# Design review: a minibinder for an archaeal periplasmic divalent cation tolerance protein

A single tryptophan, close to the end of the chain, stands out in a site otherwise crowded with lysines and arginines. The site belongs to an archaeal periplasmic divalent cation tolerance protein, and the binder was a 93-residue miniprotein. Every structure and outcome here comes from computation, and no affinity was measured.

Target sequence: MIIVYTTCSSRKEAEKISMSLLRKKLAGCCNVFPVASAYLWKGKIEKAKEHSIIIKTSGKNFSAVEREIKRLNSYKIPCIEGWDVAHAEHNYASWFDRELKGAGKGREATGNRWKK

Starting binder: GLAALLEADDNVTLTDELETGNYESHDYTIKGSNGNTFSFTLDYIKATNTVYVDLYDEDDLFIATLASVLTDDAAFAAQALDFLQDMIDEEEQ

Structure prediction before any mutation:
Amino acid sequence: MIIVYTTCSSRKEAEKISMSLLRKKLAGCCNVFPVASAYLWKGKIEKAKEHSIIIKTSGKNFSAVEREIKRLNSYKIPCIEGWDVAHAEHNYASWFDRELKGAGKGREATGNRWKK
Amino acid sequence: GLAALLEADDNVTLTDELETGNYESHDYTIKGSNGNTFSFTLDYIKATNTVYVDLYDEDDLFIATLASVLTDDAAFAAQALDFLQDMIDEEEQ
């Protein structure tokens, strides 16, 4: 299990990303919360009001999660950071692994892969 | 535009939308031939000029996606409606 962290410009955007990840089984849980950000930009401290998403998923999903965030985040270079979960309660971890198994993985048709 | 063309279909109903500087997203419901209600999203990514249609089942879980570079709104709308109906028909079997 890993946590992926990202920030968004609005709550509705954070919810859009979260729902897309959950509906595609790319995440088992997403926590959205407002955050007051401060950061260095051109040698100065800048401040912003943002929304953060804590995304709980498996390490194998990181690339797919990253692609979905990049697609749906209004920032051109969104922060996308992943870290390993060193400790998790056993029943929670077991439930989480079951929910992220590919048993309901959807079909992907990209471009004109299907014909009538 | 593209959203208006999809919304002209009697089976398609807009339920939500979101626009940012980077993309436009529309959420829809769509009725299948058996009367079941499915949902899909139309996401247009401005930077890559790419559209995504993601279809979800009655339990709100992902069924299928269609993605393309947008070259013609009417052509893509027709392709998207055909795609959606084919996937829904398979799901309803």
């Amino acid at each position: 299990m890993i946590i992926v962290y990202t920030t968004c410009s609005s709550r509705k955007e954070a919810e859009k990303i979260s729902m897309s990840l959950l509906r595609k089984k790319l995440a088992g849980c997403c926590n959205v919360f407002p955050v007051a950000s401060a950061y260095l930009w051109k040698g100065k401290i800048e401040k912003a009001k943002e929304h953060s998403i804590i995304i709980k998923t498996s390490g194998k999903n990181f690339s797919a999660v990253e692609r979905e965030i990049k697609r749906l985040n209004s920032y051109k270079i969104p922060c996308i950071e992943g870290w390993d979960v060193a400790h998790a309660e056993h029943n929670y971890a077991s439930w989480f692994d079951r929910e992220l198994k590919g048993a309901g993985k959807g079909r992907e048709a990209t471009g004109n892969r299907w014909k009538k | 535009g593209l959203a208006a063309l999809l919304e002209a279909d009697d089976n398609v109903t807009l339920t939500d939308e979101l626009e940012t500087g980077n993309y436009e997203s529309h959420d829809y419901t769509i009725k299948g031939s058996n009367g079941n209600t499915f949902s899909f999203t139309l996401d247009y990514i401005k930077a890559t000029n790419t559209v995504y249609v993601d279809l979800y089942d009655e339990d709100d879980l992902f069924i299928a996606t269609l993605a393309s570079v947008l070259t013609d709104d009417a052509a893509f709308a027709a392709q998207a409606l055909d795609f959606l109906q084919d996937m829904i028909d398979e799901e309803e079997q």

The binder's sheet faced the target's helices, its fifth strand paired with target residues 107 to 111, and its second helix lay against the target's Trp114. Each trial was compared with the parent sequence, the best design up to that point. Residues belong to the binder unless assigned to the target.

## The sheet face and its borders

In trial 1, with methionine in place of Tyr23 and tryptophan in place of Glu90, predicted binding dropped sharply. On strand 2, Tyr23 had hydrogen-bonded to the backbone of the target's Leu72, whereas methionine only rested against that leucine and the target's Lys16. On helix 2, tryptophan replaced a salt bridge to the target's Arg107 with plain packing. Nearby contacts with the target's Lys12 and Ser74 also disappeared.

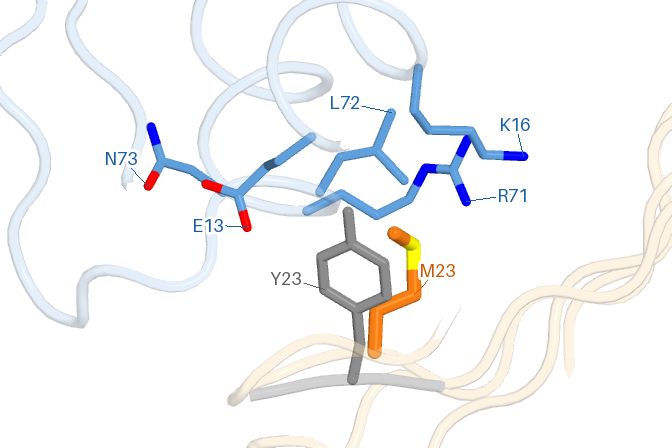
Methionine in place of Tyr23 near target Lys16 and Leu72, with the old side chain gray, the new one orange and target residues blue. Dashes in these pictures mark polar contacts in a single prediction; the discussion ignores those that don't recur across predictions.

Trial 2 put isoleucine in place of Asp43, glutamate in place of Tyr56 and asparagine in place of Asp60. The modelled interaction suffered badly, and no reliable pose emerged. The aspartates had paired with the target's Lys16, Arg71 and Arg23, so removing both charges was a plausible cause, as was losing the tyrosine ring against that same Arg23.

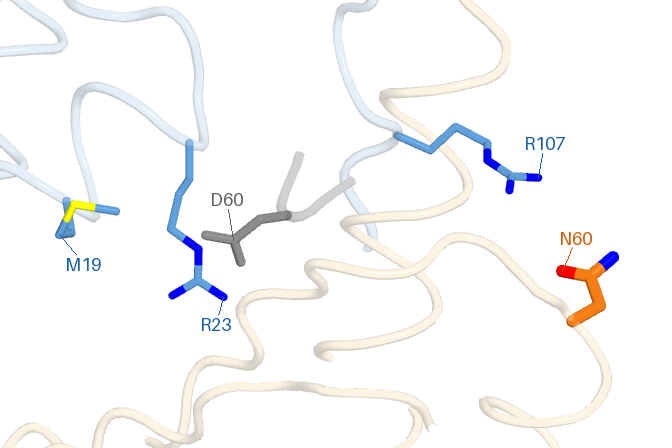
Asparagine in place of Asp60 near target Met19 and Arg23, overlaid on the parent's pose.

When trial 3 introduced glutamine in place of Asp43, glutamate in place of Tyr52 and serine in place of Asp86, binding was predicted to weaken. Gln43 kept a hydrogen bond to the target's Arg71 but gave up both salt bridges. Glu52 formed new ones with the target's Lys24 and Arg71, and Ser86 shifted from the target's Lys116 to Trp114. Relocating an acid on the sheet apparently did not compensate.

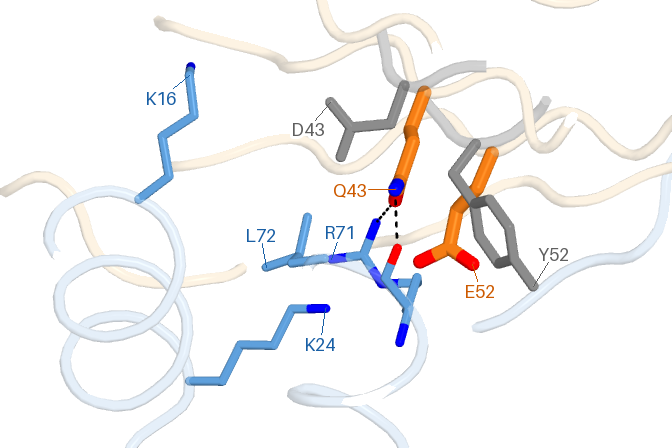
Glutamine in place of Asp43 and glutamate in place of Tyr52, with target Lys16, Lys24, Arg71 and Leu72.

Trial 4 tested histidine in place of Glu17 and isoleucine in place of Ala64, and the prediction was reduced binding. Both kept their contacts, a backbone hydrogen bond to the target's Lys12 and packing against its Arg107 respectively. Leu66 left the target's Trp114 while Phe76 reached it, so the contacts offered no clear explanation.

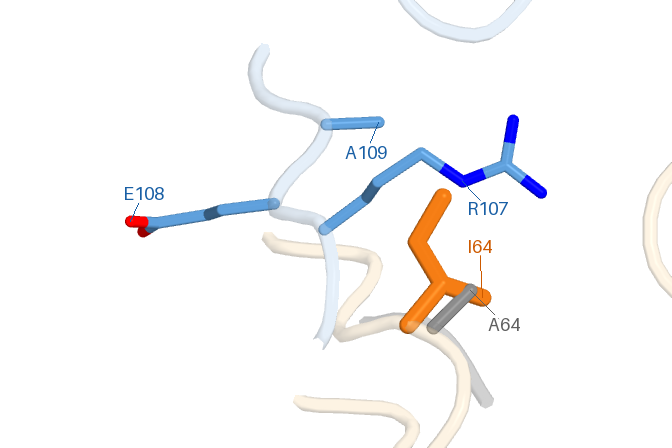
Isoleucine in place of Ala64 beside target Arg107, Glu108 and Ala109.

Trial 5 combined tyrosine in place of Leu18, aspartate in place of Thr20 and aspartate in place of Thr65: a far worse predicted binder, with no dependable pose. Leu18 and Thr20 had touched the target's Lys12 and Ser74. Thr65 had lain against the target's Glu108, where an added acid might be repelled, and aspartate also favors strands less than threonine does.

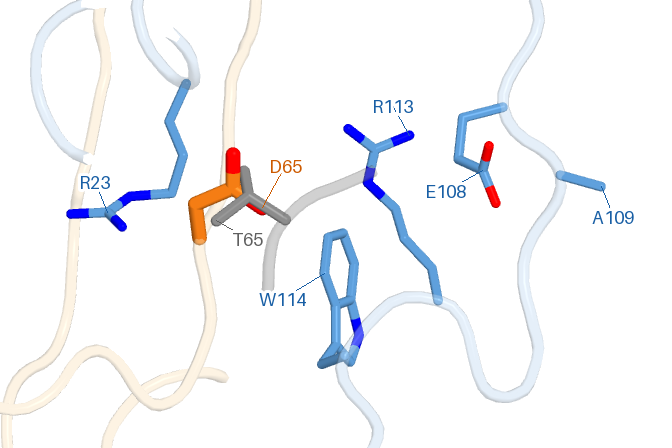
Aspartate in place of Thr65, with target Glu108, Ala109 and Trp114.

Carrying aspartate in place of Tyr56, valine in place of Phe83 and tyrosine in place of Glu90, the trial 6 binder was expected to attach much less firmly. Its placement was uncertain, but the substitutions removed rings that had covered the target's Arg23 and Trp114, along with the acid paired with its Arg107.

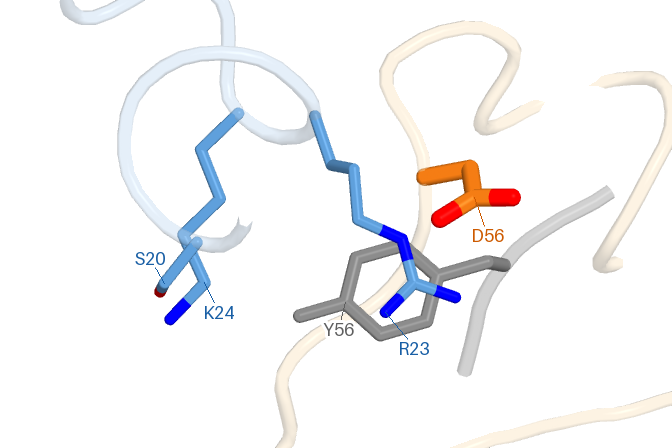
Aspartate in place of Tyr56 near target Arg23 and Lys24, overlaid on the parent's pose.

In trial 7, given glutamate in place of Asp27, asparagine in place of Asp43 and glutamate in place of Ala64, computed binding fell steeply and no convincing pose remained. Both aspartates had bridged to the target's Lys16; one was lengthened and the other neutralized. An extra acid beside the target's Arg107 did not rescue the combination.

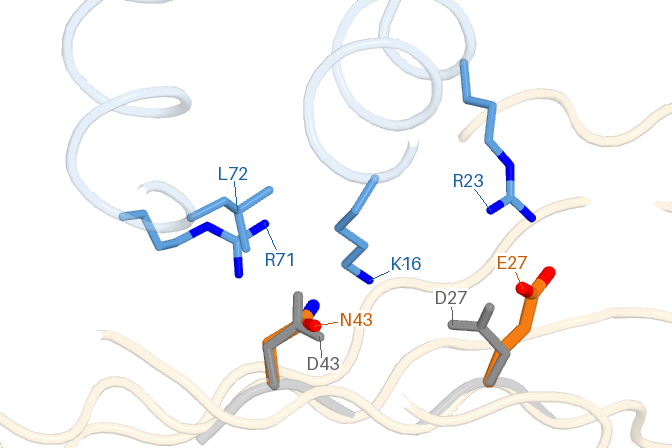
Asparagine in place of Asp43 and glutamate in place of Asp27 near target Lys16 and Arg71, overlaid on the parent's pose.

## The paired strand and neighboring contacts

Trial 8 placed serine in place of Ala47, valine in place of Ile63 and isoleucine in place of Met87, and the predicted interaction benefited. Ser47, in a loop, only grazed the target's Lys76, and Val63 preserved the backbone pairing with the target's Arg107. Ile87 settled against that arginine, which methionine had scarcely reached. Closer packing may have helped, though no substitution was tested alone. This became the parent sequence.

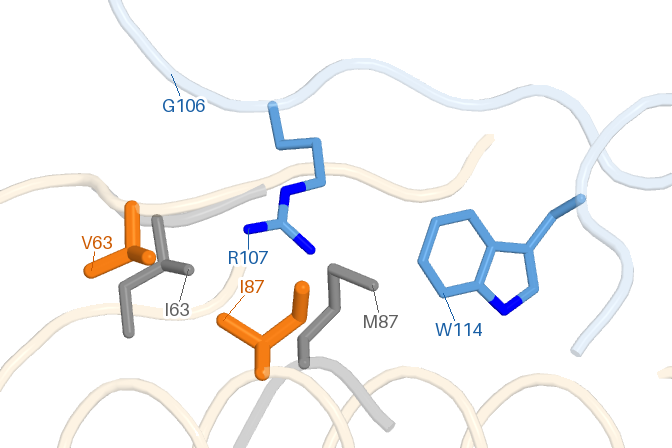
Valine in place of Ile63 and isoleucine in place of Met87, with target Gly106, Arg107 and Trp114.

Once trial 9 added arginine in place of Thr65 and leucine in place of Gln79, binding was predicted to improve. Arg65 retained the strand's backbone hydrogen bonds and reached the target's Glu68 with a salt bridge, despite the like charges of target Lys24 and Arg71 nearby. Leu79 exchanged a hydrogen bond to the target's Gly111 for nonpolar contact with its Trp114, and Tyr56 gained a hydrogen bond to its Lys24. Either substitution could have contributed, and both were carried forward.

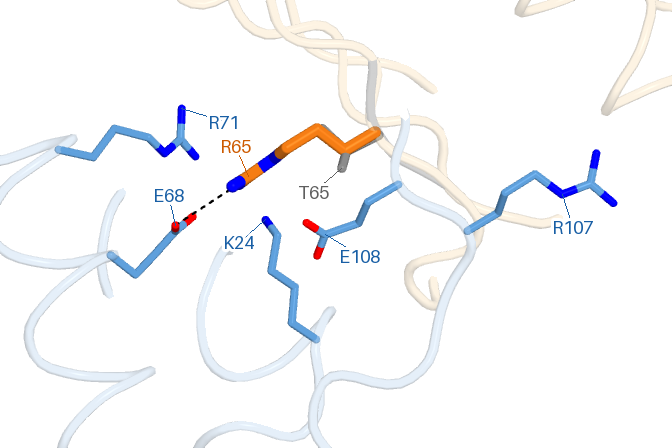
Arginine in place of Thr65 among target Lys24, Glu68 and Arg71.

Trial 10 examined asparagine in place of Thr20, serine in place of Tyr56 and tyrosine in place of Ala67. The call was greatly reduced predicted binding, without a trustworthy pose. Serine was probably too short to cover the target's Arg23 and reach its Lys24. The other positions had touched the target's Ser74 and paired with its strand.

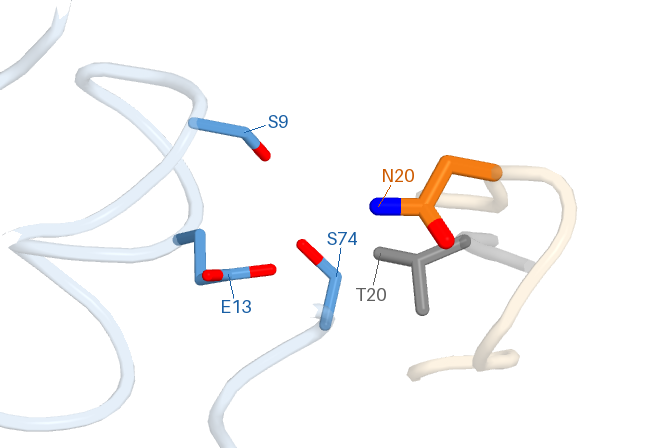
Asparagine in place of Thr20 near target Glu13 and Ser74, overlaid on the parent's pose.

Trial 11 brought asparagine in place of Leu61, methionine in place of Arg65 and serine in place of Ala67: a much poorer binder in the model. Strand pairing survived, but Met65 lost the salt bridge to the target's Glu68. Asn61 traded loop packing against the target's Arg23 and Lys25 for a hydrogen bond to the latter. Backbone pairing alone seemed insufficient.

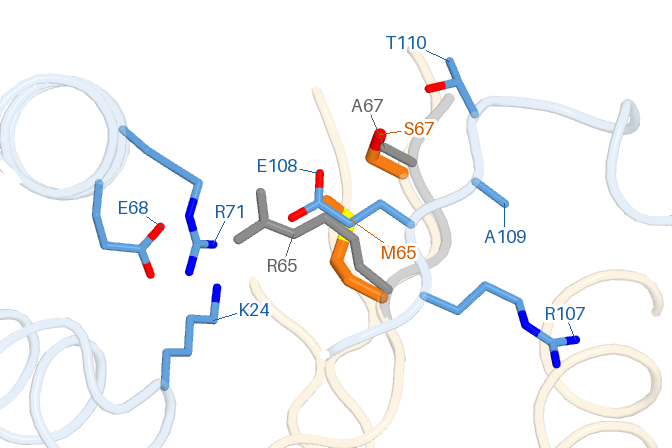
Methionine in place of Arg65 and serine in place of Ala67, with target Glu68, Glu108 and Ala109.

## The two ends of the interface

With glutamate in place of Leu18 and tryptophan in place of Glu90, the trial 12 binder was predicted to hold far less firmly, and it could not be placed confidently. Leu18 had packed against the target's Lys12 and Glu13, so an acid there would meet both charges. The salt bridge to the target's Arg107 was again removed.

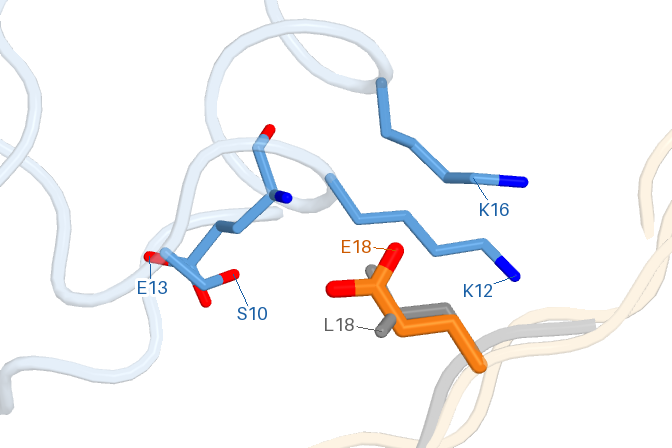
Glutamate in place of Leu18 near target Lys12 and Glu13, overlaid on the parent's pose.

In trial 13, given tyrosine in place of Ser25 and tyrosine in place of Glu90, modelled binding dropped heavily, leaving no reliable pose. The small Ser25 had hydrogen-bonded to the target's Lys16, and a ring may have crowded it. Every aromatic tried at position 90 accompanied a large loss, though always alongside other substitutions.

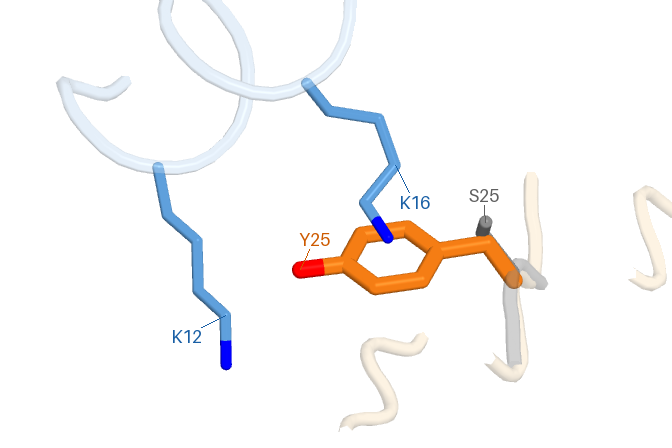
Tyrosine in place of Ser25 near target Lys12 and Lys16, overlaid on the parent's pose.

## The central loop and the edge strand

Trial 14 used asparagine in place of Asp54, aspartate in place of Ser68 and valine in place of Phe83. The computed interaction suffered severely, and the pose was unresolved. Neutralizing Asp54 relieved a close approach to the target's Glu68 but sacrificed salt bridges to its Lys24 and Arg71. Valine offered the target's Trp114 less surface, while Ser68 had made little contact.

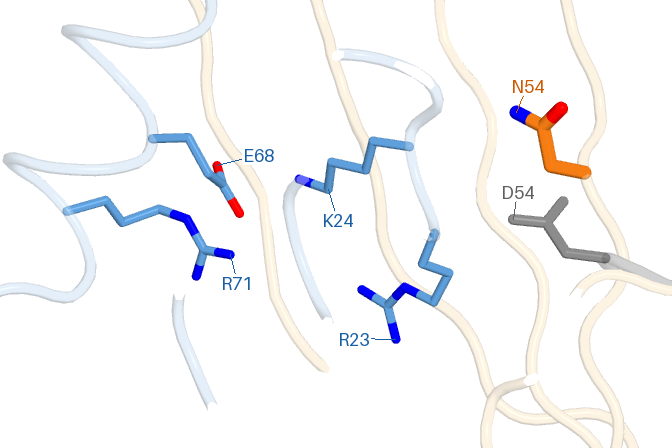
Asparagine in place of Asp54 among target Lys24, Glu68 and Arg71.

When trial 15 introduced aspartate in place of Phe62, glutamine in place of Ala67 and glutamine in place of Ser68, predicted binding weakened greatly. Asp62 kept the loop's backbone bond to the target's Arg23 but no longer reached its Gly106. Gln67 lost the backbone bond to the target's Gly111, which Gln68 only brushed. Asp54 also parted from the target's Arg71, suggesting a wider loosening.

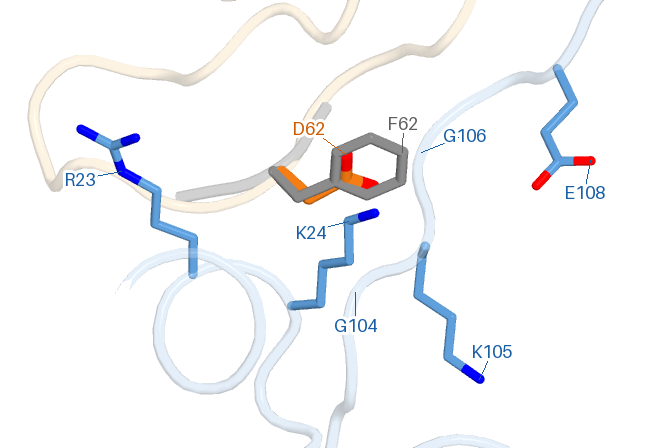
Aspartate in place of Phe62, with target Arg23, Lys24 and Gly106.

Trial 16 tried lysine in place of Thr20, tyrosine in place of Asp60 and glutamine in place of Val69. The prediction was sharply reduced binding, with no credible pose. Tyrosine could not reproduce the salt bridge to the target's Arg23, and lysine added positive charge facing an already basic site. Val69 had made no stable contact.

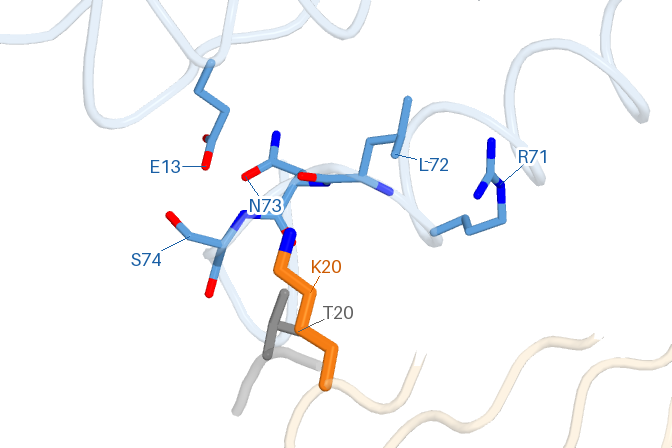
Lysine in place of Thr20 near target Glu13, Asn73 and Ser74.

Trial 17 joined aspartate in place of Asn36, lysine in place of Ala67 and threonine in place of Asp86: a better predicted binder, and the new parent sequence. Asp36 stayed clear of the target, and Lys67 kept the same backbone bonds. Thr86 moved from the target's Lys116 to Trp114, with which Asp82 gained a hydrogen bond, while Tyr23 gained one to the target's Glu13. Fuller enclosure of the tryptophan may have helped, although Ser86 had also touched it in the weaker trial 3.

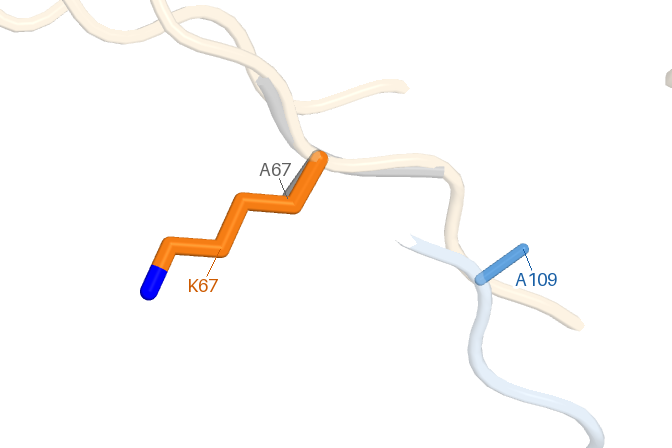
Lysine in place of Ala67 beside target Ala109.

## The aromatic side chains of the sheet

Carrying asparagine in place of Leu18, serine in place of Tyr23 and isoleucine in place of Thr86, the trial 18 binder was expected to attach far more weakly, and no pose was dependable. Smaller polar residues probably could not replace the leucine's packing on target Lys12, Glu13 and Lys16, or the tyrosine's reach to target Glu13 and Leu72. Isoleucine's effect beside the target's Trp114 could not be separated.

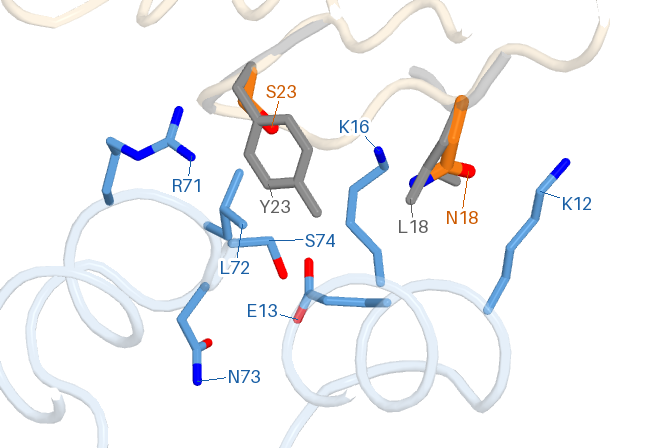
Serine in place of Tyr23 and asparagine in place of Leu18 near target Lys12, Glu13 and Leu72, overlaid on the parent's pose.

In trial 19, with histidine in place of Tyr23, glutamate in place of Tyr52 and aspartate in place of Phe62, predicted binding fell a long way, again without a secure pose. Three large rings that had lain against the target's Leu72, Arg71 and Lys24 gave way to smaller, more polar groups. Complementary charge apparently could not stand in for that packing.

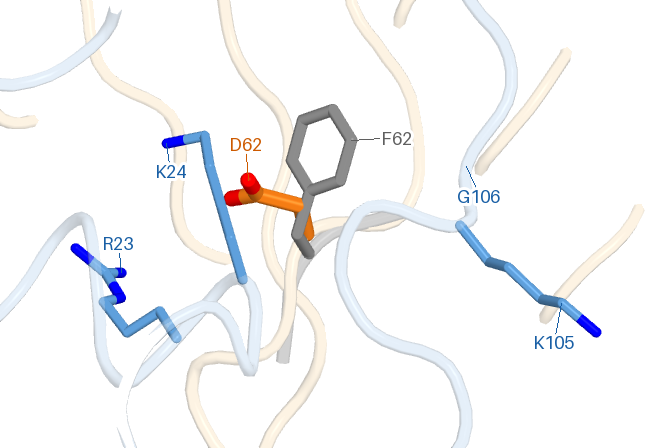
Aspartate in place of Phe62 near target Arg23, Lys24 and Lys105, overlaid on the parent's pose.

## What the target wants

The best design came from trial 17 and included the substitutions of trials 8 and 9. Its predicted binding was far better than the start's, and its modelled interface was confident.

Final binder: GLAALLEADDNVTLTDELETGNYESHDYTIKGSNGDTFSFTLDYIKSTNTVYVDLYDEDDLFVARLKSVLTDDAAFAALALDFLQTIIDEEEQ

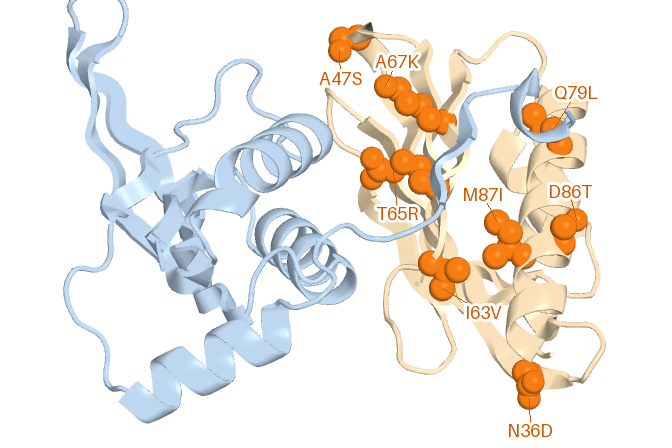
The final complex, with the target pale blue, the binder pale orange and side chains that differ from the start as orange spheres.

Because substitutions came in groups, preferences at single positions remain inferences. The predictions favor acids at binder positions 27, 43, 54, 60 and 90, facing the target's Lys16, Arg71, Lys24, Arg23 and Arg107, with arginine at 65 to reach its Glu68. They favor rings at 23, 52, 56 and 62, leucines at 18 and 61, and small hydroxyl side chains at 20 and 25. Strand 5 should keep its backbone pairing with target Arg107, Ala109 and Gly111, while Leu79, Phe83, Thr86 and Ile87 give the target's Trp114 a largely nonpolar surround.

The predictions disfavor neutralizing the paired acids, shrinking the rings, or trading packing residues for acids merely because the site is basic.